# Fitting a minibinder to a Ner winged helix-turn-helix domain

How does a small protein grip a surface where flexible, positively charged side chains are mixed with tyrosine rings and small nonpolar patches? That is the problem posed by this site on a Ner winged helix-turn-helix DNA-binding domain-containing protein from Deltaproteobacteria bacterium RIFOXYD12_FULL_56_24.

The target sequence: MDNQKPPQKPAERRAWIKYRLELAGYNFAKLSREHGLYRTAAKIALDKPYPRMERAIAEKIGVPPEVIWPERYQPVKQNSKRRRHKQ

The starting 91-residue binder: QLRLLLYIDENGNEDSEDDGEYVEVLENEVNSPSSILKRPVPKGTIVYFAAWDEKHPNSDPIGGVPYRLVLKESLTLREVVREALRIIKSQ

A model of the two together, with the target as the first chain:
Amino acid sequence: MDNQKPPQKPAERRAWIKYRLELAGYNFAKLSREHGLYRTAAKIALDKPYPRMERAIAEKIGVPPEVIWPERYQPVKQNSKRRRHKQ
Amino acid sequence: QLRLLLYIDENGNEDSEDDGEYVEVLENEVNSPSSILKRPVPKGTIVYFAAWDEKHPNSDPIGGVPYRLVLKESLTLREVVREALRIIKSQ
Repeated sequence: MDNQKPPQKPAERRAWIKYRLELAGYNFAKLSREHGLYRTAAKIALDKPYPRMERAIAEKIGVPPEVIWPERYQPVKQNSKRRRHKQ
Repeated sequence: QLRLLLYIDENGNEDSEDDGEYVEVLENEVNSPSSILKRPVPKGTIVYFAAWDEKHPNSDPIGGVPYRLVLKESLTLREVVREALRIIKSQ
């Protein structure tokens, strides 16, 4: 029943994502084409950060992208390094 | 520097879900003396590729989309990577 949490080991996560997309009637090539992109676009998100395609995948699966790929959405202190400057 | 990811599809299967051959190349390694980069890639090969600025590794790839190249002649893998980089940098 409870495959609602994506596995975090890479091969298991890839298989889980593929399975959940197939339940929604999609494969990676079909999802990519629905977005007007070459067939590899959605599959690239499995290997590299690609927030646009991460959101597209997450929408079809029904799970937020930060739950599928938590390591890609960790807080980055870049914005906290922005100095407060006045005049 | 850019990190390039290429998917090399010698058979041109549009709906294939096989993993194909993936090649990852750093821009500053393109001219290295690498036997892998000397490998010939046949005429007609379809190459899909994308690149990331390593200073922003969690962003969309350059241009937000993958790119596509169809080889009009046999090239070495090094030449393919150079052409892919030229295309990305011309955007």

Every structure and outcome here comes from computation, with no laboratory measurement behind it. Each variant is built on and compared with the template, the best design so far.

## The first strand and the acidic loop

Binder L5, in the first strand, only grazes target K48. What does L5→V do? It is predicted to stabilize the complex and joins the template. Valine rests against K48, perhaps because its branched side chain suits a strand and fits the lysine's hydrocarbon stem.

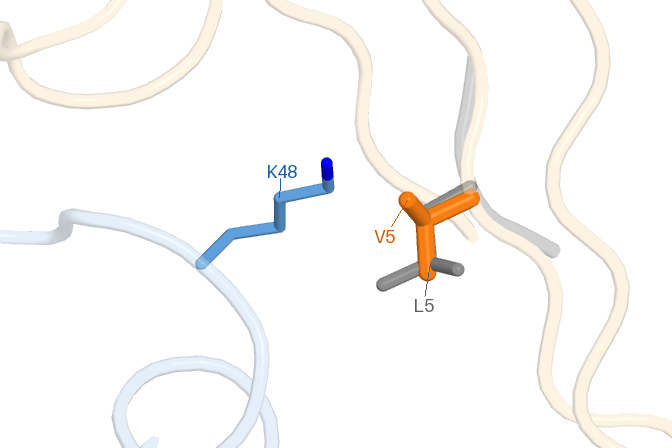
L5→V beside target K48, with the old side chain gray, the new one orange and target residues blue. Here and below, any dashes link polar atoms that lie close in one sampled model; the text follows the consensus of the predictions, so the two can differ.

Binder S16 and S59, both in loops, brush target R39 and P49/P51 respectively, while L26 in the second strand has no steady partner. How do S16→D, L26→S and S59→E fare together? They come out ahead in the prediction, and all are kept. D16 meets target N27 and forms a backbone hydrogen bond with K43; the other two gain no contacts. Added negative charge plausibly suits this basic surface, though no edit is isolated.

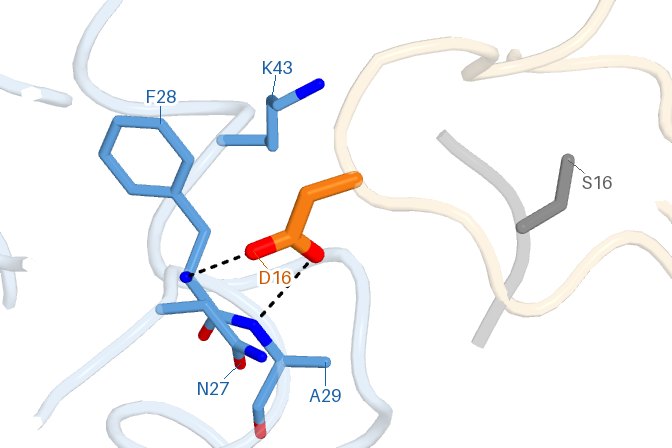
S16→D near target N27, A29 and K43, with the old binder laid onto the new pose.

## Around the target's tyrosines and R39

Binder loop residue P61 lies against target Y50, and R68 in the fourth strand against Y38. What follows from P61→H with R68→V? The pair is predicted to destabilize the complex severely. Histidine still meets Y50, but valine hardly reaches Y38, and binder D60 loses its hold on Y50 and the R52 backbone. Proline's rigidity, arginine's reach or both may be missed.

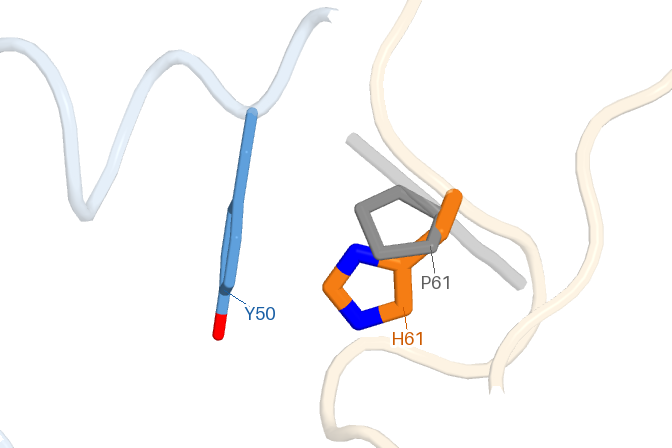
P61→H beside target Y50.

In the acidic loop, binder D16 touches target N27 and K43, and D19 forms a salt bridge with K43; Y67 in the fourth strand skims Y38. What of D16→E, D19→K and Y67→N? This variant falls behind in the prediction. N67 still skims Y38, E16 only brushes R39, and K19 has no steady partner. Putting a positive charge where an acid met a lysine is a likely cost.

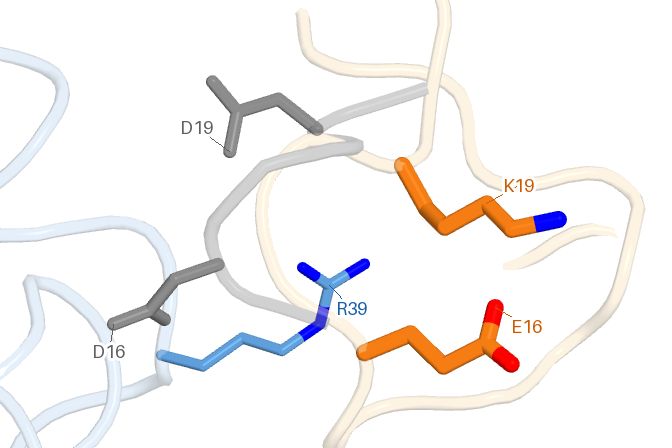
D16→E and D19→K near target R39, with the old binder laid onto the new pose.

Binder D60 contacts target Y50 and R52 and hydrogen-bonds to the R52 backbone; V65, in the same loop, leans on L37. Where do D60→N and V65→K lead? They are predicted to stabilize the complex, and both enter the template. N60 keeps the hydrogen bond and lies against Y50 and P51, while K65 makes only glancing contacts. Farther away, binder D19 gains a salt bridge to R39. The cause of the gain is unclear.

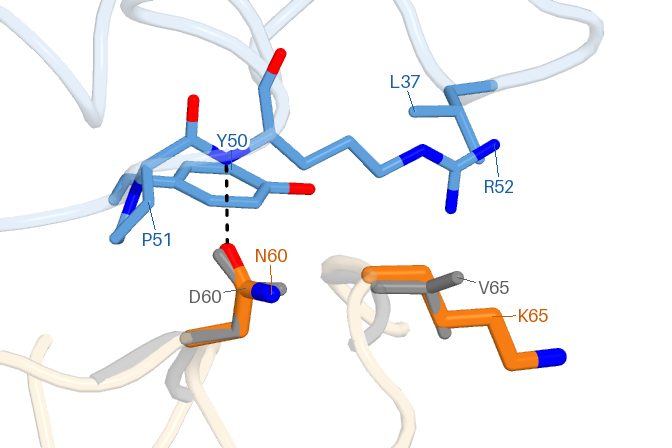
D60→N and V65→K among target L37, Y50, P51 and R52.

Binder Y48, in the third strand, sits against target Y38, R39 and T40. Does Y48→F, which removes just a hydroxyl, matter? The variant comes out far behind in the prediction. The ring keeps all its neighbors, yet the binder loses D19's bridge to R39 and N60's bond to R52. The hydroxyl may help settle this template's pose, but local contacts do not explain the drop.

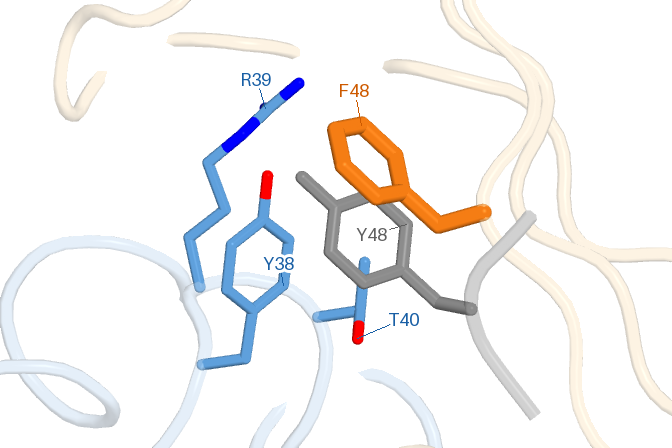
Y48→F against target Y38, R39 and T40.

Binder N60 touches target Y50 and P51 and bonds to the R52 backbone. How does the similarly sized leucine fare in N60→L? It is predicted to destabilize the complex sharply. Only the P51 contact survives, and binder G64 also loses its backbone bond to R52. Leucine's side chain cannot hydrogen-bond, which probably unseats the loop.

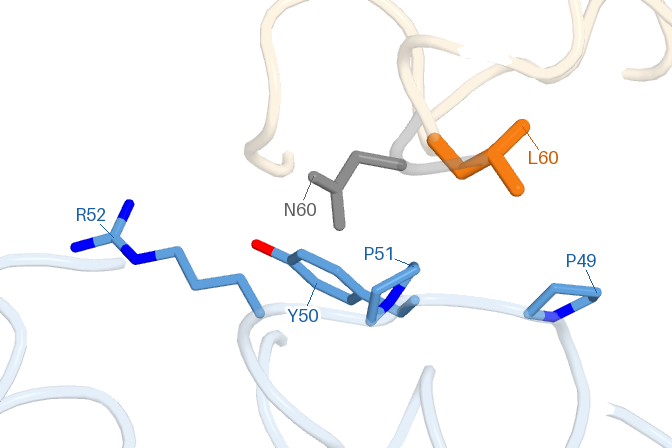
N60→L beside target P49, Y50, P51 and R52.

Binder S35 lies in a loop with no steady target contact. What if S35→P accompanies Y48→F, at the ring facing target Y38, R39 and T40? The prediction puts this pair far behind. P35 gains no partner and F48 keeps its neighbors, but binder N60 lets go of Y50, P51 and R52, echoing Y48→F alone.

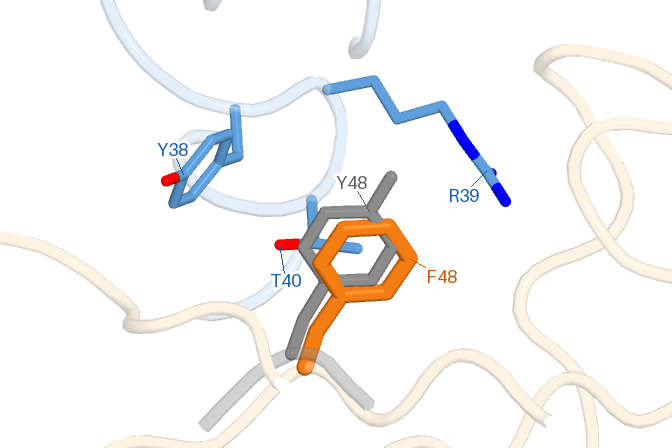
Y48→F beside target Y38, R39 and T40.

## The patch around target I44

Binder W52, in the third strand, covers target I44 and K48 and hydrogen-bonds to the P49 backbone; loop residue P66 rests on A41 and I44. What do W52→Y and P66→T bring? The prediction is about level, so the template stays. Y52 preserves the bond and T66 still meets A41. Both leave I44, but binder V5 now reaches it, possibly compensating.

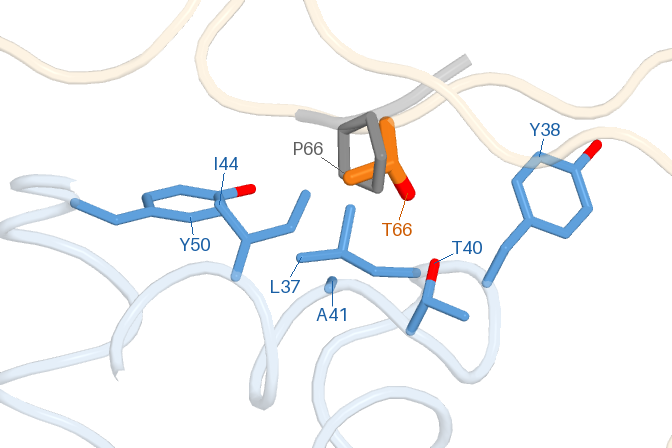
P66→T near target A41 and I44.

Now suppose Y48→F, facing target Y38, R39 and T40, is combined with W52→Y and P66→T over the I44 patch. What then? This variant also draws level with the template in the prediction. F48 keeps its neighbors, V5 again reaches I44, and binder N60 retains its contacts. The cost of losing the hydroxyl thus seems to depend on the surrounding residues.

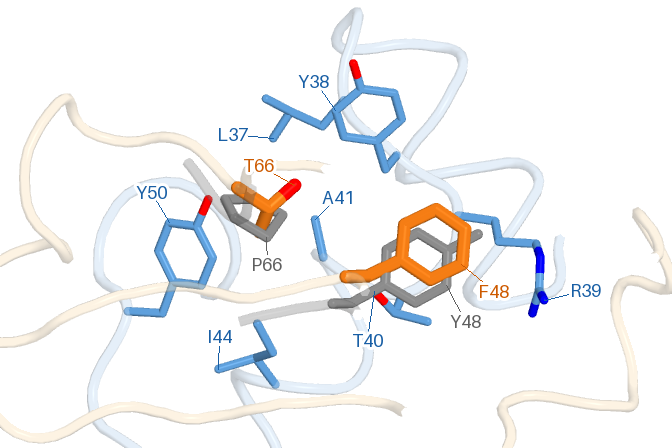
P66→T and Y48→F near target Y38, R39, T40, A41 and I44.

## Along the target's K48 to R52 stretch

Binder strand residues L4 and V23 have no steady target partners, while N60 holds Y50, P51 and the R52 backbone. How do L4→I, V23→I and N60→D compare? They make little predicted difference and are not kept. The isoleucines gain no contacts, and D60 preserves the bond to R52. That bond probably matters more than the charge, so the earlier gain may owe something to K65.

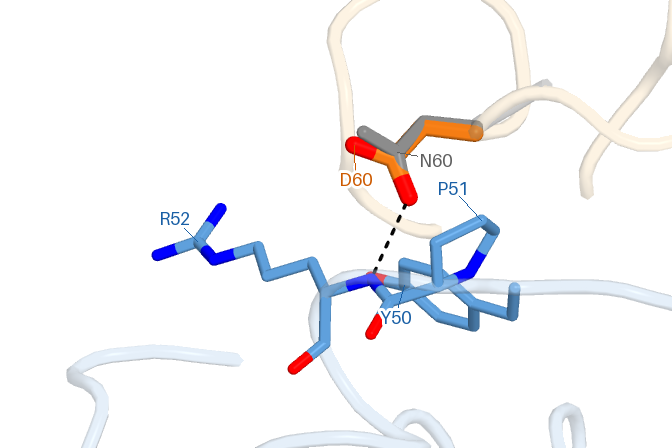
N60→D beside target Y50, P51 and R52.

Binder E59 brushes target P49 and P51, K65 skims L37, Y50 and R52, and R68 lies along Y38. What comes of E59→Q, K65→D and R68→F? They are predicted to destabilize the complex greatly, although D65 gains a salt bridge to R52 and a hydrogen bond to Y50. Q59 keeps its light contacts, but F68 leaves Y38, and binder N60 and G64 lose contacts with Y50. Those losses may outweigh the new bridge.

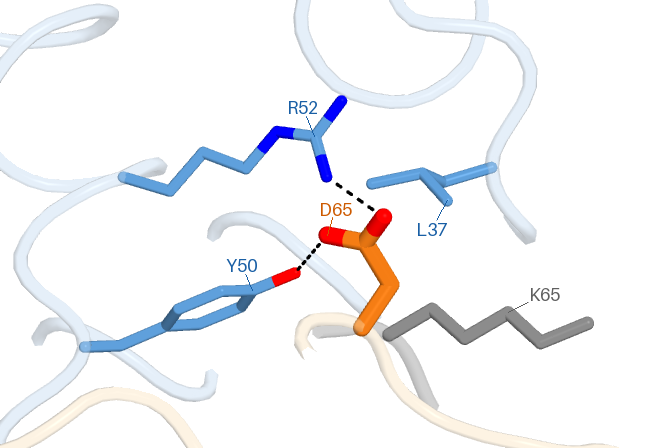
K65→D among target L37, Y50 and R52.

What does W52→Y do alone, where the binder's tryptophan meets target I44, K48 and the P49 backbone? The predicted stability is essentially unchanged, and W52 stays. Tyrosine gives up I44 but lies against K48 and P49 and keeps the hydrogen bond. Either aromatic hydrogen-bond donor appears adequate.

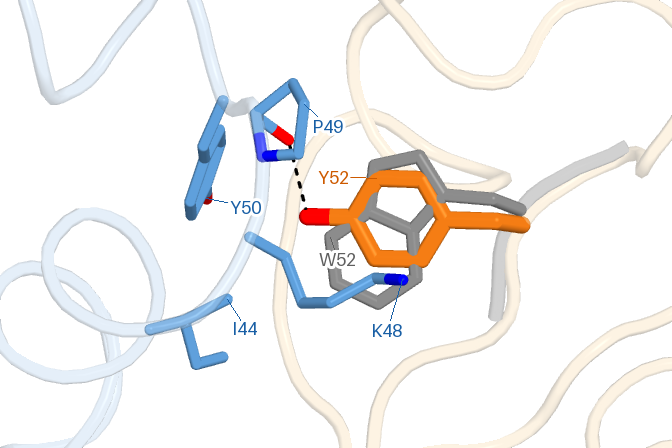
W52→Y near target I44, K48 and P49.

Binder R3, in the first strand, sits near the like charge of target K48, and P61 rests on Y50. How about R3→K with P61→K? The variant trails far behind in the prediction, with no reliable placement from which to read contacts. Since R3→K conserves charge, losing the proline is the likelier culprit, though that is only an inference.

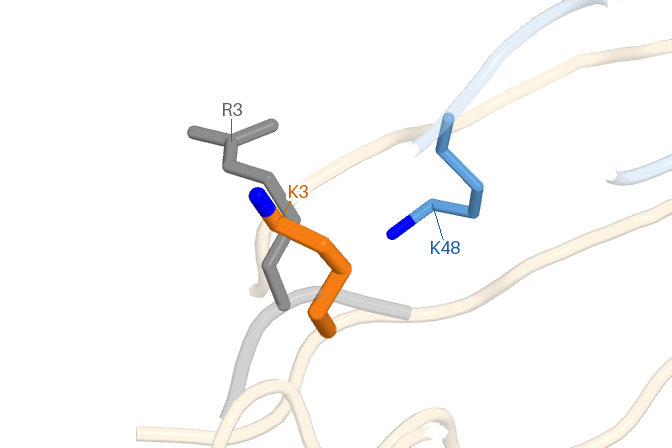
R3→K with target K48.

Binder N60 bonds to the backbone of target R52, and G64 uses its own backbone to bond with Y50 and R52. What happens with N60→D and G64→D? The prediction shows no clear change, and the template stands. All these hydrogen bonds persist, presumably because aspartate can offer the same backbone groups as glycine.

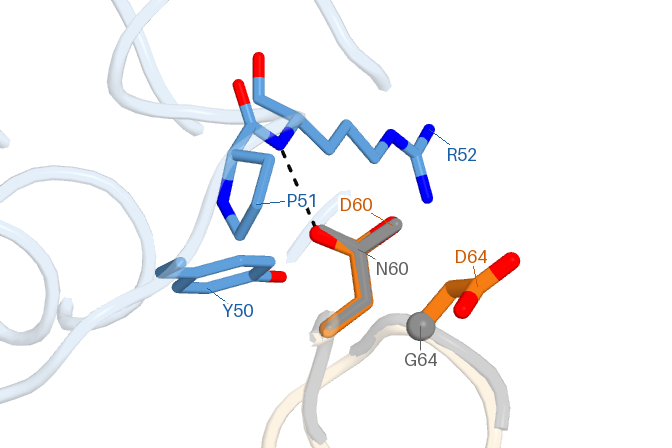
N60→D and G64→D beside target Y50, P51 and R52.

## The second strand and target D47

Binder Y22, in the second strand, lies against target D47, and loop residue E14 grazes R39. How do E14→Y and Y22→W fare? They are predicted to destabilize the complex heavily. Y14 only skims R33 and R39. W22 moves onto K43 and I44, while binder Y7 loses I44 and its hydrogen bond to D47. The larger ring may crowd Y7, and losing an acid may add to the cost.

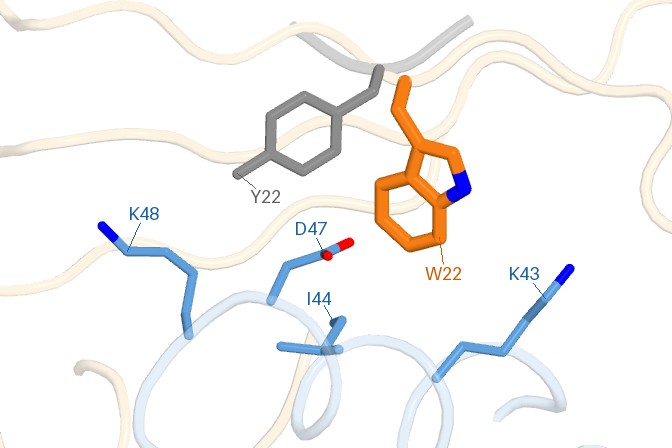
Y22→W near target K43, I44 and D47.

With binder Y22 on target D47 and K65 lightly touching L37, Y50 and R52, what do Y22→R and K65→L yield? The pair comes out behind in the prediction. R22 forms a salt bridge with D47 and L65 stays peripheral, but the binder loses D19's bridge to R39 and N60's contact with Y50. One new charge pair apparently does not offset these losses.

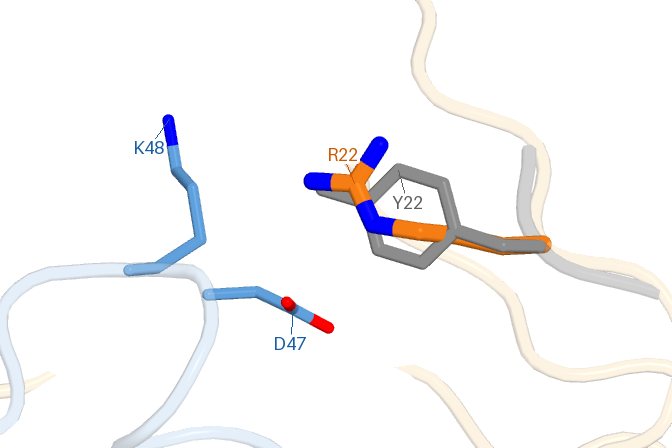
Y22→R beside target D47 and K48.

## What the target wants

The best design carries L5→V, S16→D, L26→S, S59→E, D60→N and V65→K. It comes out far ahead of the start in the prediction, with a confidently modelled interface.

Its sequence: QLRLVLYIDENGNEDDEDDGEYVEVSENEVNSPSSILKRPVPKGTIVYFAAWDEKHPNENPIGGKPYRLVLKESLTLREVVREALRIIKSQ

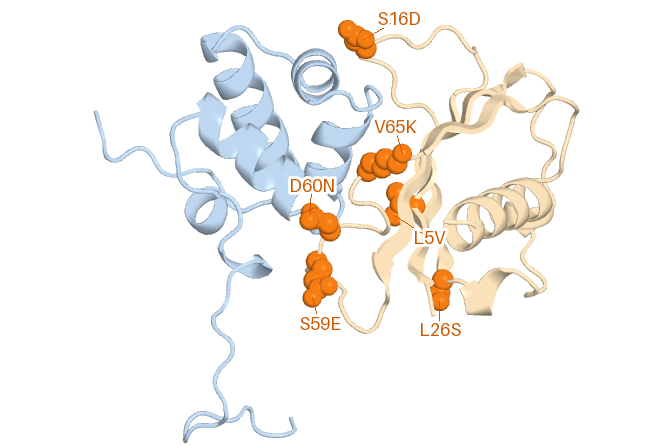
The final complex, with the target pale blue, the binder pale orange and side chains that differ from the start as orange spheres.

The predictions favor acids facing the target's basic residues. In the final model, binder D9 pairs with R39, D16 with R33, E17 with K18, D19 with R39 and K43, and E24 with K48.

On the binder's strands, they favor compact valine at 5, tyrosines at 7 and 22 beside target D47, and tryptophan or tyrosine at 52 to bond with the P49 backbone. Tyrosine is the safer choice at 48, since phenylalanine is tolerated only alongside W52→Y and P66→T.

Against target Y50 and R52, they favor asparagine or aspartate at binder position 60, supported by backbone bonds from position 64. Binder P61 and R68, which meet the target's tyrosines, look worth preserving, although neither is changed alone.

The predictions argue against leucine at 60 and, less directly, against lysine at 19 and tryptophan or arginine at 22. They also warn against judging an edit by one new salt bridge while established contacts slip elsewhere.